Researcher: The target is bacterial large ribosomal subunit protein bL9.

Target sequence: MKVILLKDVKGLGKLGEIKNVADGYARNFLIKNKLALEATESNIKYVKSQLDALQKKNERKFENAKELKEVIESLNVVIKAKAGESGKLFGSITSEDIALALKEQHNLEIDKKIIETEPIKLVGEYIVDVRLGMNVIAKLKVKIESDCP

Starting binder: SDEEEEEEIRLLKALVALVKEVELSPEDFREIKSILRKFLRIARAQGDERMARAAENALRRIEEKERQ

Folding the sequences together gives this model.
Amino acid sequence: MKVILLKDVKGLGKLGEIKNVADGYARNFLIKNKLALEATESNIKYVKSQLDALQKKNERKFENAKELKEVIESLNVVIKAKAGESGKLFGSITSEDIALALKEQHNLEIDKKIIETEPIKLVGEYIVDVRLGMNVIAKLKVKIESDCP
Amino acid sequence: SDEEEEEEIRLLKALVALVKEVELSPEDFREIKSILRKFLRIARAQGDERMARAAENALRRIEEKERQ
């Protein structure tokens, strides 16, 4: 039986290599354990179908990331914090604070781990990177204002 | 994810190897090339050089086989 290896198989070959092996070994070990596929038109159709499904999934993920980027970049996030006369915050604003503000102000749930910022210690206007996957980065506008009476 | 990309690259390599061993119709070659071009287009739009190279290599090898 002629098979194509889907993974490295010790003592036989590496991923992508074509091997002629005994039918029993191919069916009962290699193919059963998903280590190889038989070189047939049927398996070409199978692999083609799997690749087509994965391509469509990737395209959908990329489009979703681009759509979310546009939403995020249209937003204005305003965080009010206690600050001294110099504009120095009594604490700091972190990615967690920004994630909470996104949820409260815009009903947008974003994981704090994908928000890239150093702790913010001064009032002012900031642009913060949000990593949306698929190498898509949104630039979020964040304004830190004094809340001191 | 890295795991999903590894699976995709494995399938691309498997497809190229299978095509070398099985006779295909001109329609099958067109369909396979269409799928690979879509992978390449998305990989380039994302700046995913690893996937772009894998798709480019697969396309080249399919086209070489088609000409035989």
């Amino acid at each position: 039986m002629k098979v194509i290896l889907l993974k490295d198989v010790k003592g036989l070959g590496k991923l992508g290599e074509i091997k002629n092996v005994a039918d029993g070994y191919a069916r009962n070990f290699l193919i059963k354990n998903k280590l190889a596929l038989e070189a047939t038109e049927s398996n070409i159709k199978y692999v083609k179908s799997q690749l087509d499904a994965l391509q469509k999934k990737n395209e959908r993920k990329f489009e979703n990331a681009k759509e979310l980027k546009e939403v995020i970049e249209s937003l204005n996030v305003v965080i009010k914090a206690k600050a001294g006369e110099s504009g120095k915050l009594f604490g700091s604003i972190t990615s967690e604070d920004i994630a909470l503000a996104l949820k409260e102000q815009h009903n947008l749930e974003i994981d704090k781990k994908i928000i890239e910022t150093e702790p913010i210690k001064l009032v002012g206007e900031y642009i913060v990177d949000v990593r949306l996957g698929m190498n898509v980065i949104a630039k979020l506008k964040v304004k830190i204002e004094s809340d001191c009476p | 994810s890295d795991e999903e990309e590894e699976e995709e690259i494995r399938l691309l390599k498997a497809l190229v190897a299978l095509v070398k061993e099985v006779e295909l119709s001109p329609e099958d070659f067109r369909e396979i090339k269409s799928i690979l071009r879509k992978f390449l287009r998305i990989a380039r739009a994302q700046g995913d050089e690893r996937m772009a190279r894998a798709a480019e290599n697969a396309l080249r090898r399919i086209e070489e086989k088609e000409r035989q």

Modeller: All structures and binding effects discussed here are computed predictions, not measurements.

Researcher: What does E4->I/K13->D/A45->R do to the binder?

Modeller: This variant is predicted to bind more weakly than the start. In helix 1, isoleucine still touches target K57 and K61 but cannot keep glutamate's salt bridges to them. Binder D13 stays against target L15, while R45 in helix 2 loses alanine's contact with target F62. The lost charge pairing is a plausible cause, though no substitution is isolated.

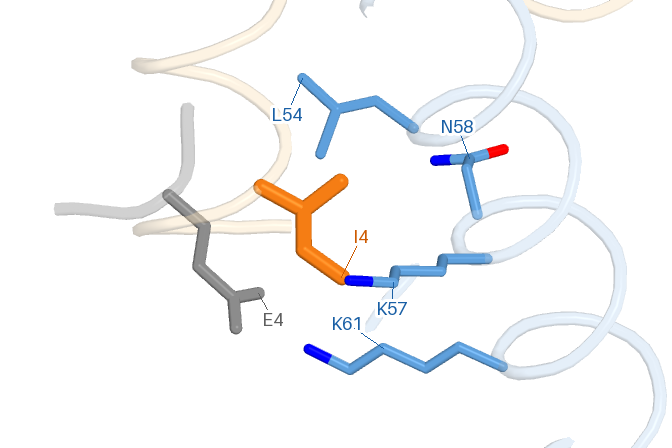
Binder E4->I, with the old side chain gray, the new one orange, and target L54, K57, N58 and K61 blue. In every panel, a dashed line is a polar contact in that particular model; the text goes by what most predictions agree on, which may be fewer bonds.

Researcher: How about E8->W/R10->W/Q46->Y?

Modeller: Predicted binding is weaker. Binder W8 lies along target L51, L54, Q55 and N58 but gives up the hydrogen bond to N58. Position 10 shifts from target L15 to L6, and Y46 keeps glutamine's contacts. Broader coverage by aromatic rings does not pay off in this combination.

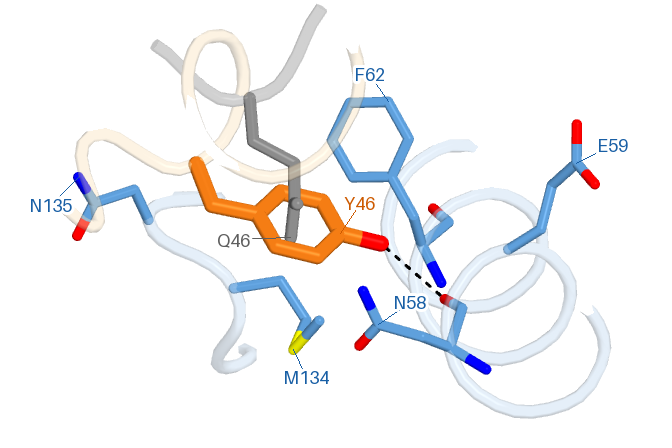
Binder Q46->Y beside target N58, E59, F62, M134 and N135.

Researcher: And D48->L, in the loop after helix 2?

Modeller: It is predicted to bind more weakly. Aspartate only grazes target N135, and leucine finds no lasting partner. Nearby, binder Q46 loses its backbone hydrogen bond to N135, so the aspartate may help shape this end of the helix.

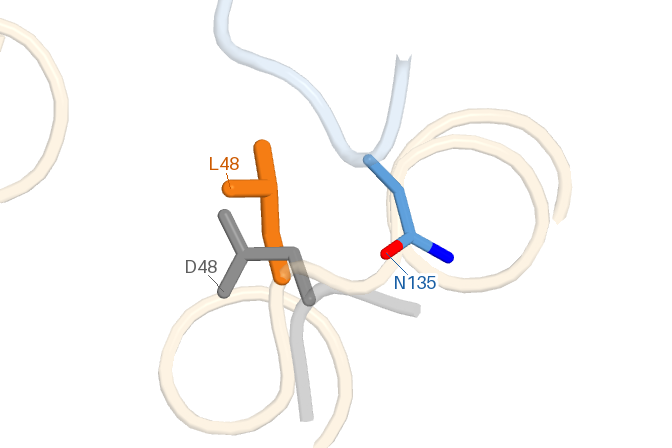
Binder D48->L with target N135.

Researcher: What happens with E21->A in helix 1?

Modeller: Predicted binding is about the same, so the start remains the running best. Alanine loses the salt bridge to target K2 but makes a backbone hydrogen bond to it and still touches target I18. Binder V22 takes over the contact with target A39, which may help compensate.

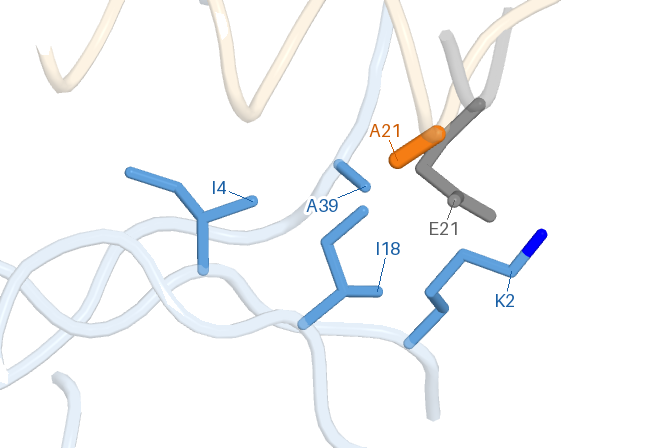
Binder E21->A with target K2, I4, I18 and A39.

Researcher: What about Q46->T, at the end of helix 2?

Modeller: This variant is predicted to bind more tightly and becomes the running best. Like glutamine, threonine rests against target F62 and M134 and makes a backbone hydrogen bond to N135. The contacts therefore do not explain the gain.

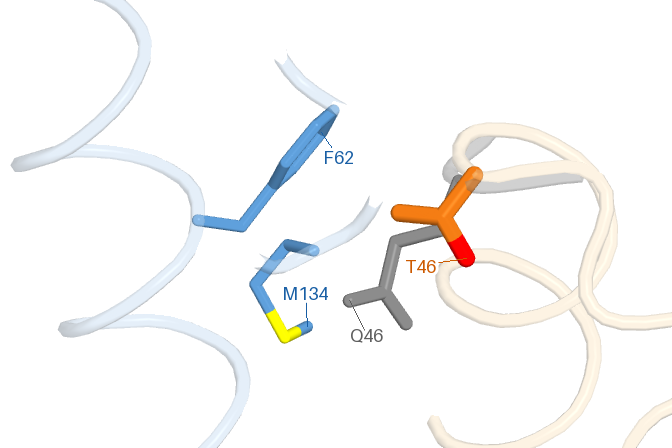
Binder Q46->T beside target F62 and M134.

Researcher: With T46 in place, what does K38->R do?

Modeller: It leaves predicted binding essentially unchanged and is not kept. From helix 2, arginine retains lysine's contact with target Q55, adding a backbone hydrogen bond there and a salt bridge to target D52. Such polar pairings can yield little because they replace interactions with water.

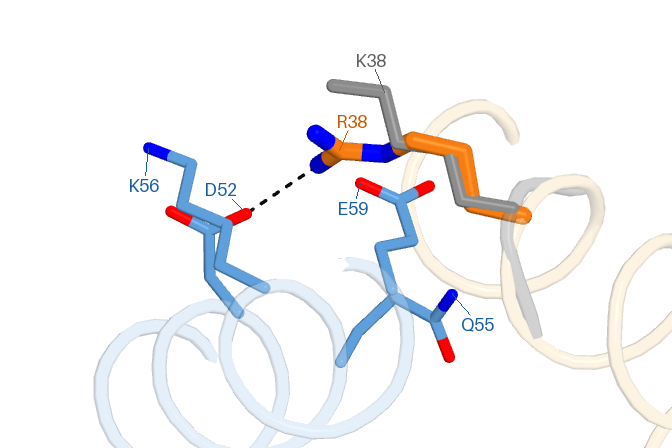
Binder K38->R with target D52, Q55, K56 and E59.

Researcher: How does R10->I/E23->P/I42->F fare?

Modeller: Tighter binding is predicted, and all three substitutions carry forward. In helix 2, binder I42 touches target E59, whereas F42 spreads across Q55, N58, E59 and F62. Its flat ring plausibly suits that helical face. Binder I10 adds target L6 to its L15 contact, matching a nonpolar side chain to a leucine patch. Proline may stiffen the loop, though position 23 has no stable target contact before or after. The credit cannot be divided among them.

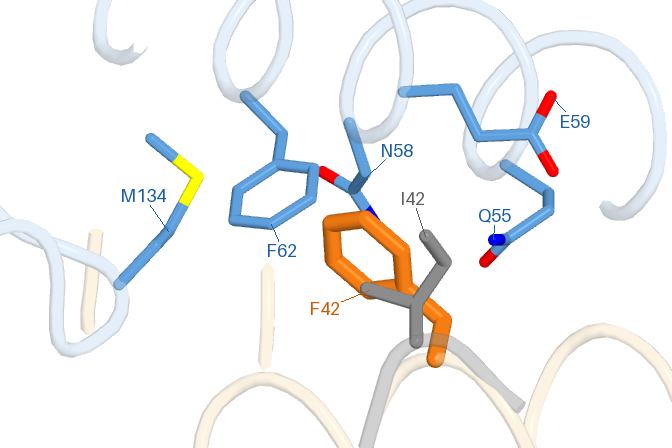
Binder I42->F with target Q55, N58, E59, F62 and M134.

Researcher: What comes of D28->E/F39->M/T46->E, all in helix 2?

Modeller: The variant is predicted to bind more weakly than the running best. Binder position 28 still holds a negative charge near target E41. Binder M39 keeps target L51 but loses Q55, and E46 keeps target M134 but loses F62. Thinner packing along the target helix may be responsible.

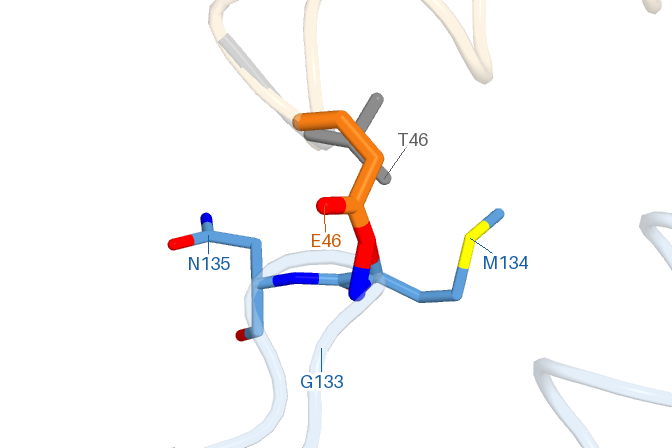
Binder T46->E near target G133, M134 and N135, with the old binder overlaid on the new pose.

Researcher: And I35->E, in the same helix?

Modeller: Modelled binding hardly moves, and isoleucine stays. Glutamate gives up the contact with target K48 and sits near the like-charged D52, which looks unfavorable. New contacts from binder L11 to target Q50 and binder L18 to target V47 may offset that.

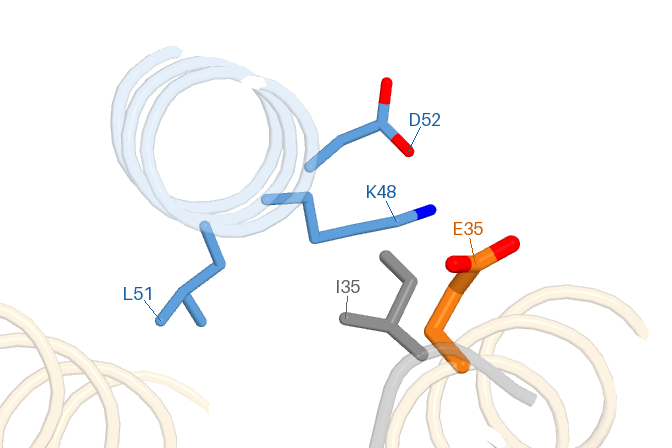
Binder I35->E with target K48, L51 and D52.

Researcher: What does L18->Y/F39->I/F42->W give?

Modeller: It is predicted to bind far more weakly. In helix 1, binder L18 meets target I4, A39 and I44. Tyrosine also reaches target L37, N43 and V47 and hydrogen-bonds to the E38 backbone, but binder V22 loses target I44. Meanwhile, binder I39 loses target L51, and W42 loses target Q55 and F62. The larger rings may disturb how both helices sit.

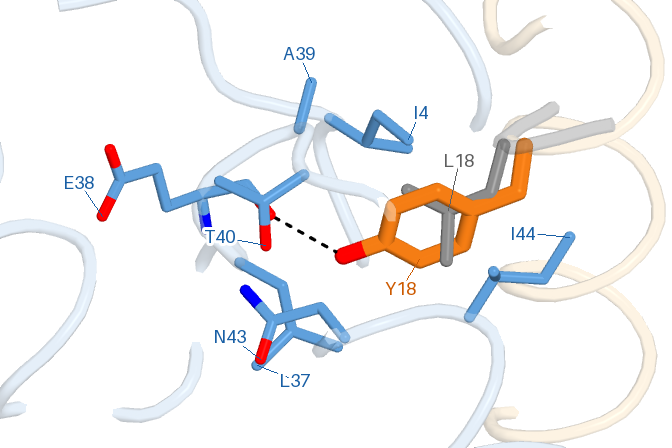
Binder L18->Y with target I4, L37, E38, A39, N43 and I44.

Researcher: How about E7->S/I10->M/L24->I?

Modeller: No real change in binding is predicted, so the running best stands. Binder M10 covers target L6 and L15 as isoleucine does. Serine in helix 1 drops the contact with target L54, and the loop's I24 only brushes target I44, suggesting some tolerance at these sites.

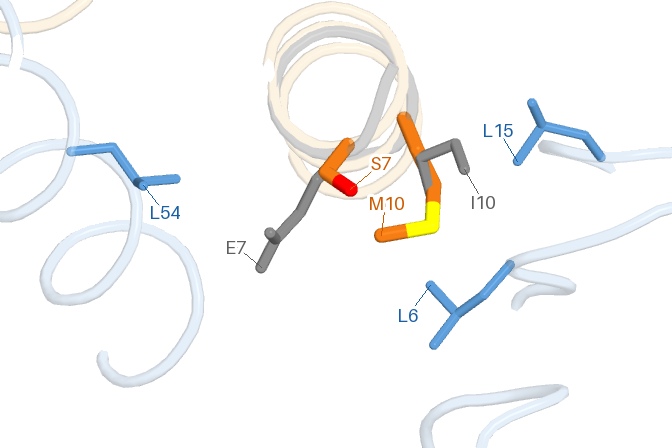
Binder I10->M and E7->S with target L6, L15 and L54.

Researcher: What is the effect of E21->D?

Modeller: Binding is predicted to weaken. The shorter aspartate keeps the salt bridge to target K2 but no longer reaches target I18. Since alanine keeps that contact and is tolerated, touching I18 may matter more than the charge.

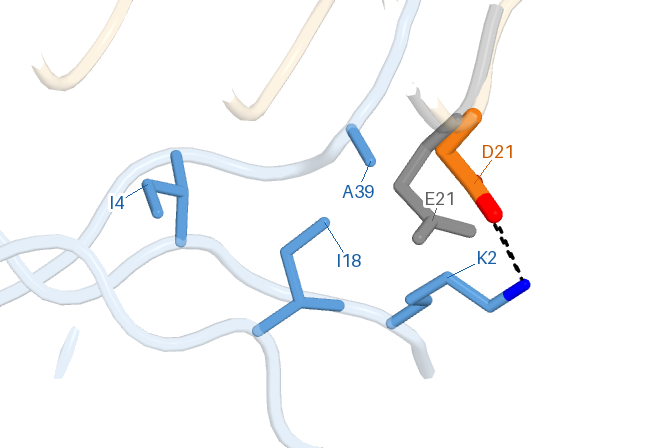
Binder E21->D with target K2, I4, I18 and A39.

Researcher: And L18->F/T46->S/G47->Y?

Modeller: Much weaker binding is predicted. Like tyrosine, binder F18 extends to target L37, N43 and V47 while binder V22 loses target I44. Serine makes a backbone hydrogen bond to target N135 but lacks threonine's packing against F62 and M134. In the loop, Y47 only skims target N135, as glycine does. An aromatic residue at 18 is again a suspect, though the accompanying substitutions prevent a firm conclusion.

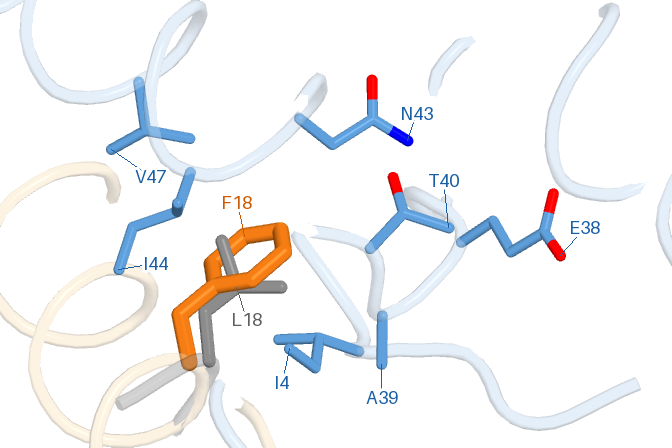
Binder L18->F with target I4, A39, N43, I44 and V47.

Researcher: What does A17->M do in helix 1?

Modeller: This variant is expected to bind more weakly. Alanine nestles against target I4 and I18, both in strands, while methionine keeps only I4. Binder K13 also loses target L15, so the longer side chain may hold the helix away from this surface.

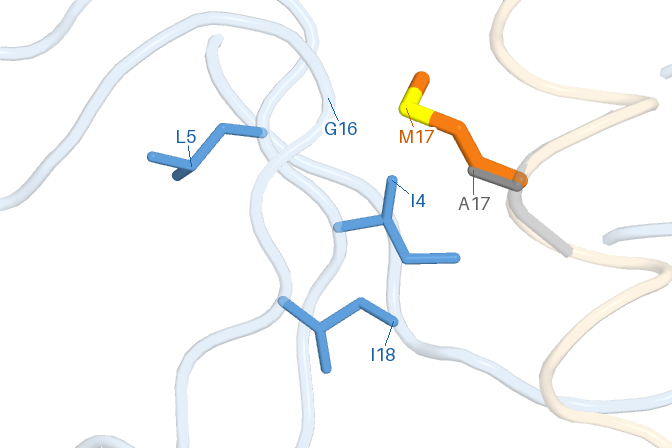
Binder A17->M with target I4, L5, G16 and I18.

Researcher: How does L18->G/K38->R/F39->M fare?

Modeller: It is predicted to bind more tightly and becomes the running best. Glycine leaves only faint contact with target I4 and I44. Binder R38 forms salt bridges to target D52 and E59 and lies against Q55, where lysine now has little contact. Binder M39 keeps phenylalanine's partners, target L51 and Q55, and binder D28 gains a salt bridge to target K45.

K38->R alone is neutral in an earlier design, and F39->M also appears in a losing variant, so context seems to matter. Removing bulk at 18 may let helix 2 settle differently, but no variant isolates that.

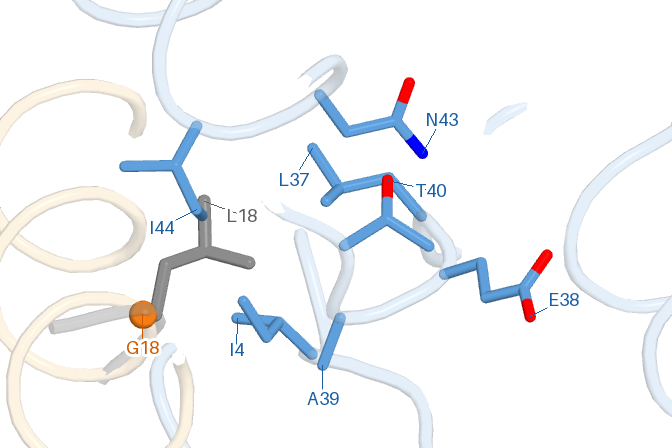
Binder L18->G with target I4, L37, A39, N43 and I44.

Researcher: What about L24->M, in the loop between helices 1 and 2?

Modeller: Predicted binding stays level, and leucine is retained. Methionine rests against target I44, whereas leucine now only grazes E41 and I44, but the firmer contact brings no evident benefit.

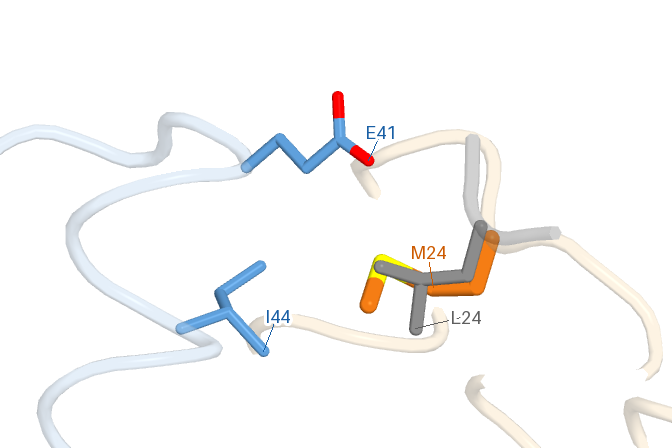
Binder L24->M with target E41 and I44.

Researcher: Which design is best overall?

Modeller: The one carrying R10->I/L18->G/E23->P/K38->R/F39->M/I42->F/Q46->T. It is predicted to bind far more tightly than the start, and its interface is modelled with confidence.

Final binder: SDEEEEEEIILLKALVAGVKEVPLSPEDFREIKSILRRMLRFARATGDERMARAAENALRRIEEKERQ

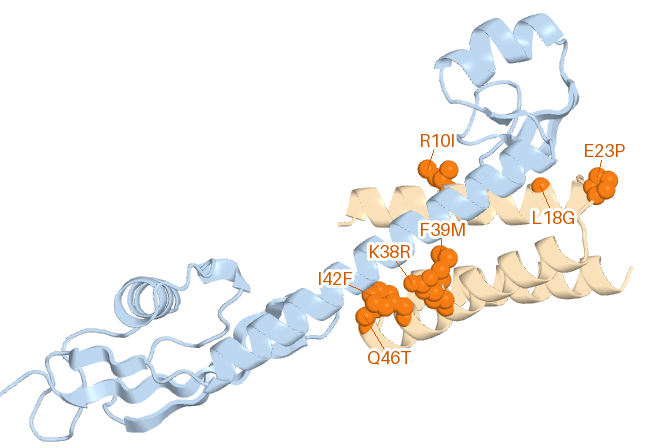
The final complex, with the target pale blue, the binder pale orange and side chains that differ from the start as orange spheres.

Researcher: What does this target want from a binder?

Modeller: The predictions favor nonpolar packing along the target helix from V47 to F62. Binder L11, L12, L15 and M39 cover the region around target V47 and L51, while F42 and T46 meet target F62. On the neighboring strands and loops, they favor isoleucine or methionine at binder position 10 for target L6 and L15, a small alanine at 17, and a residue at 21 that keeps touching target I18.

Complementary charges flank this packing: binder E4 with target K57 and K61, R38 with target D52 and E59, and D28 with target K45. Binder position 18 does best as glycine, at least alongside R38 and M39.

In the binder, the predictions argue against methionine at 17, aspartate at 21 and leucine at 48. Less directly, because the substitutions come in groups, they disfavor aromatic rings at 18, tryptophan at 42, and replacements at 46 that give up target F62. They reward side chains that fit together over those that simply touch more of the target.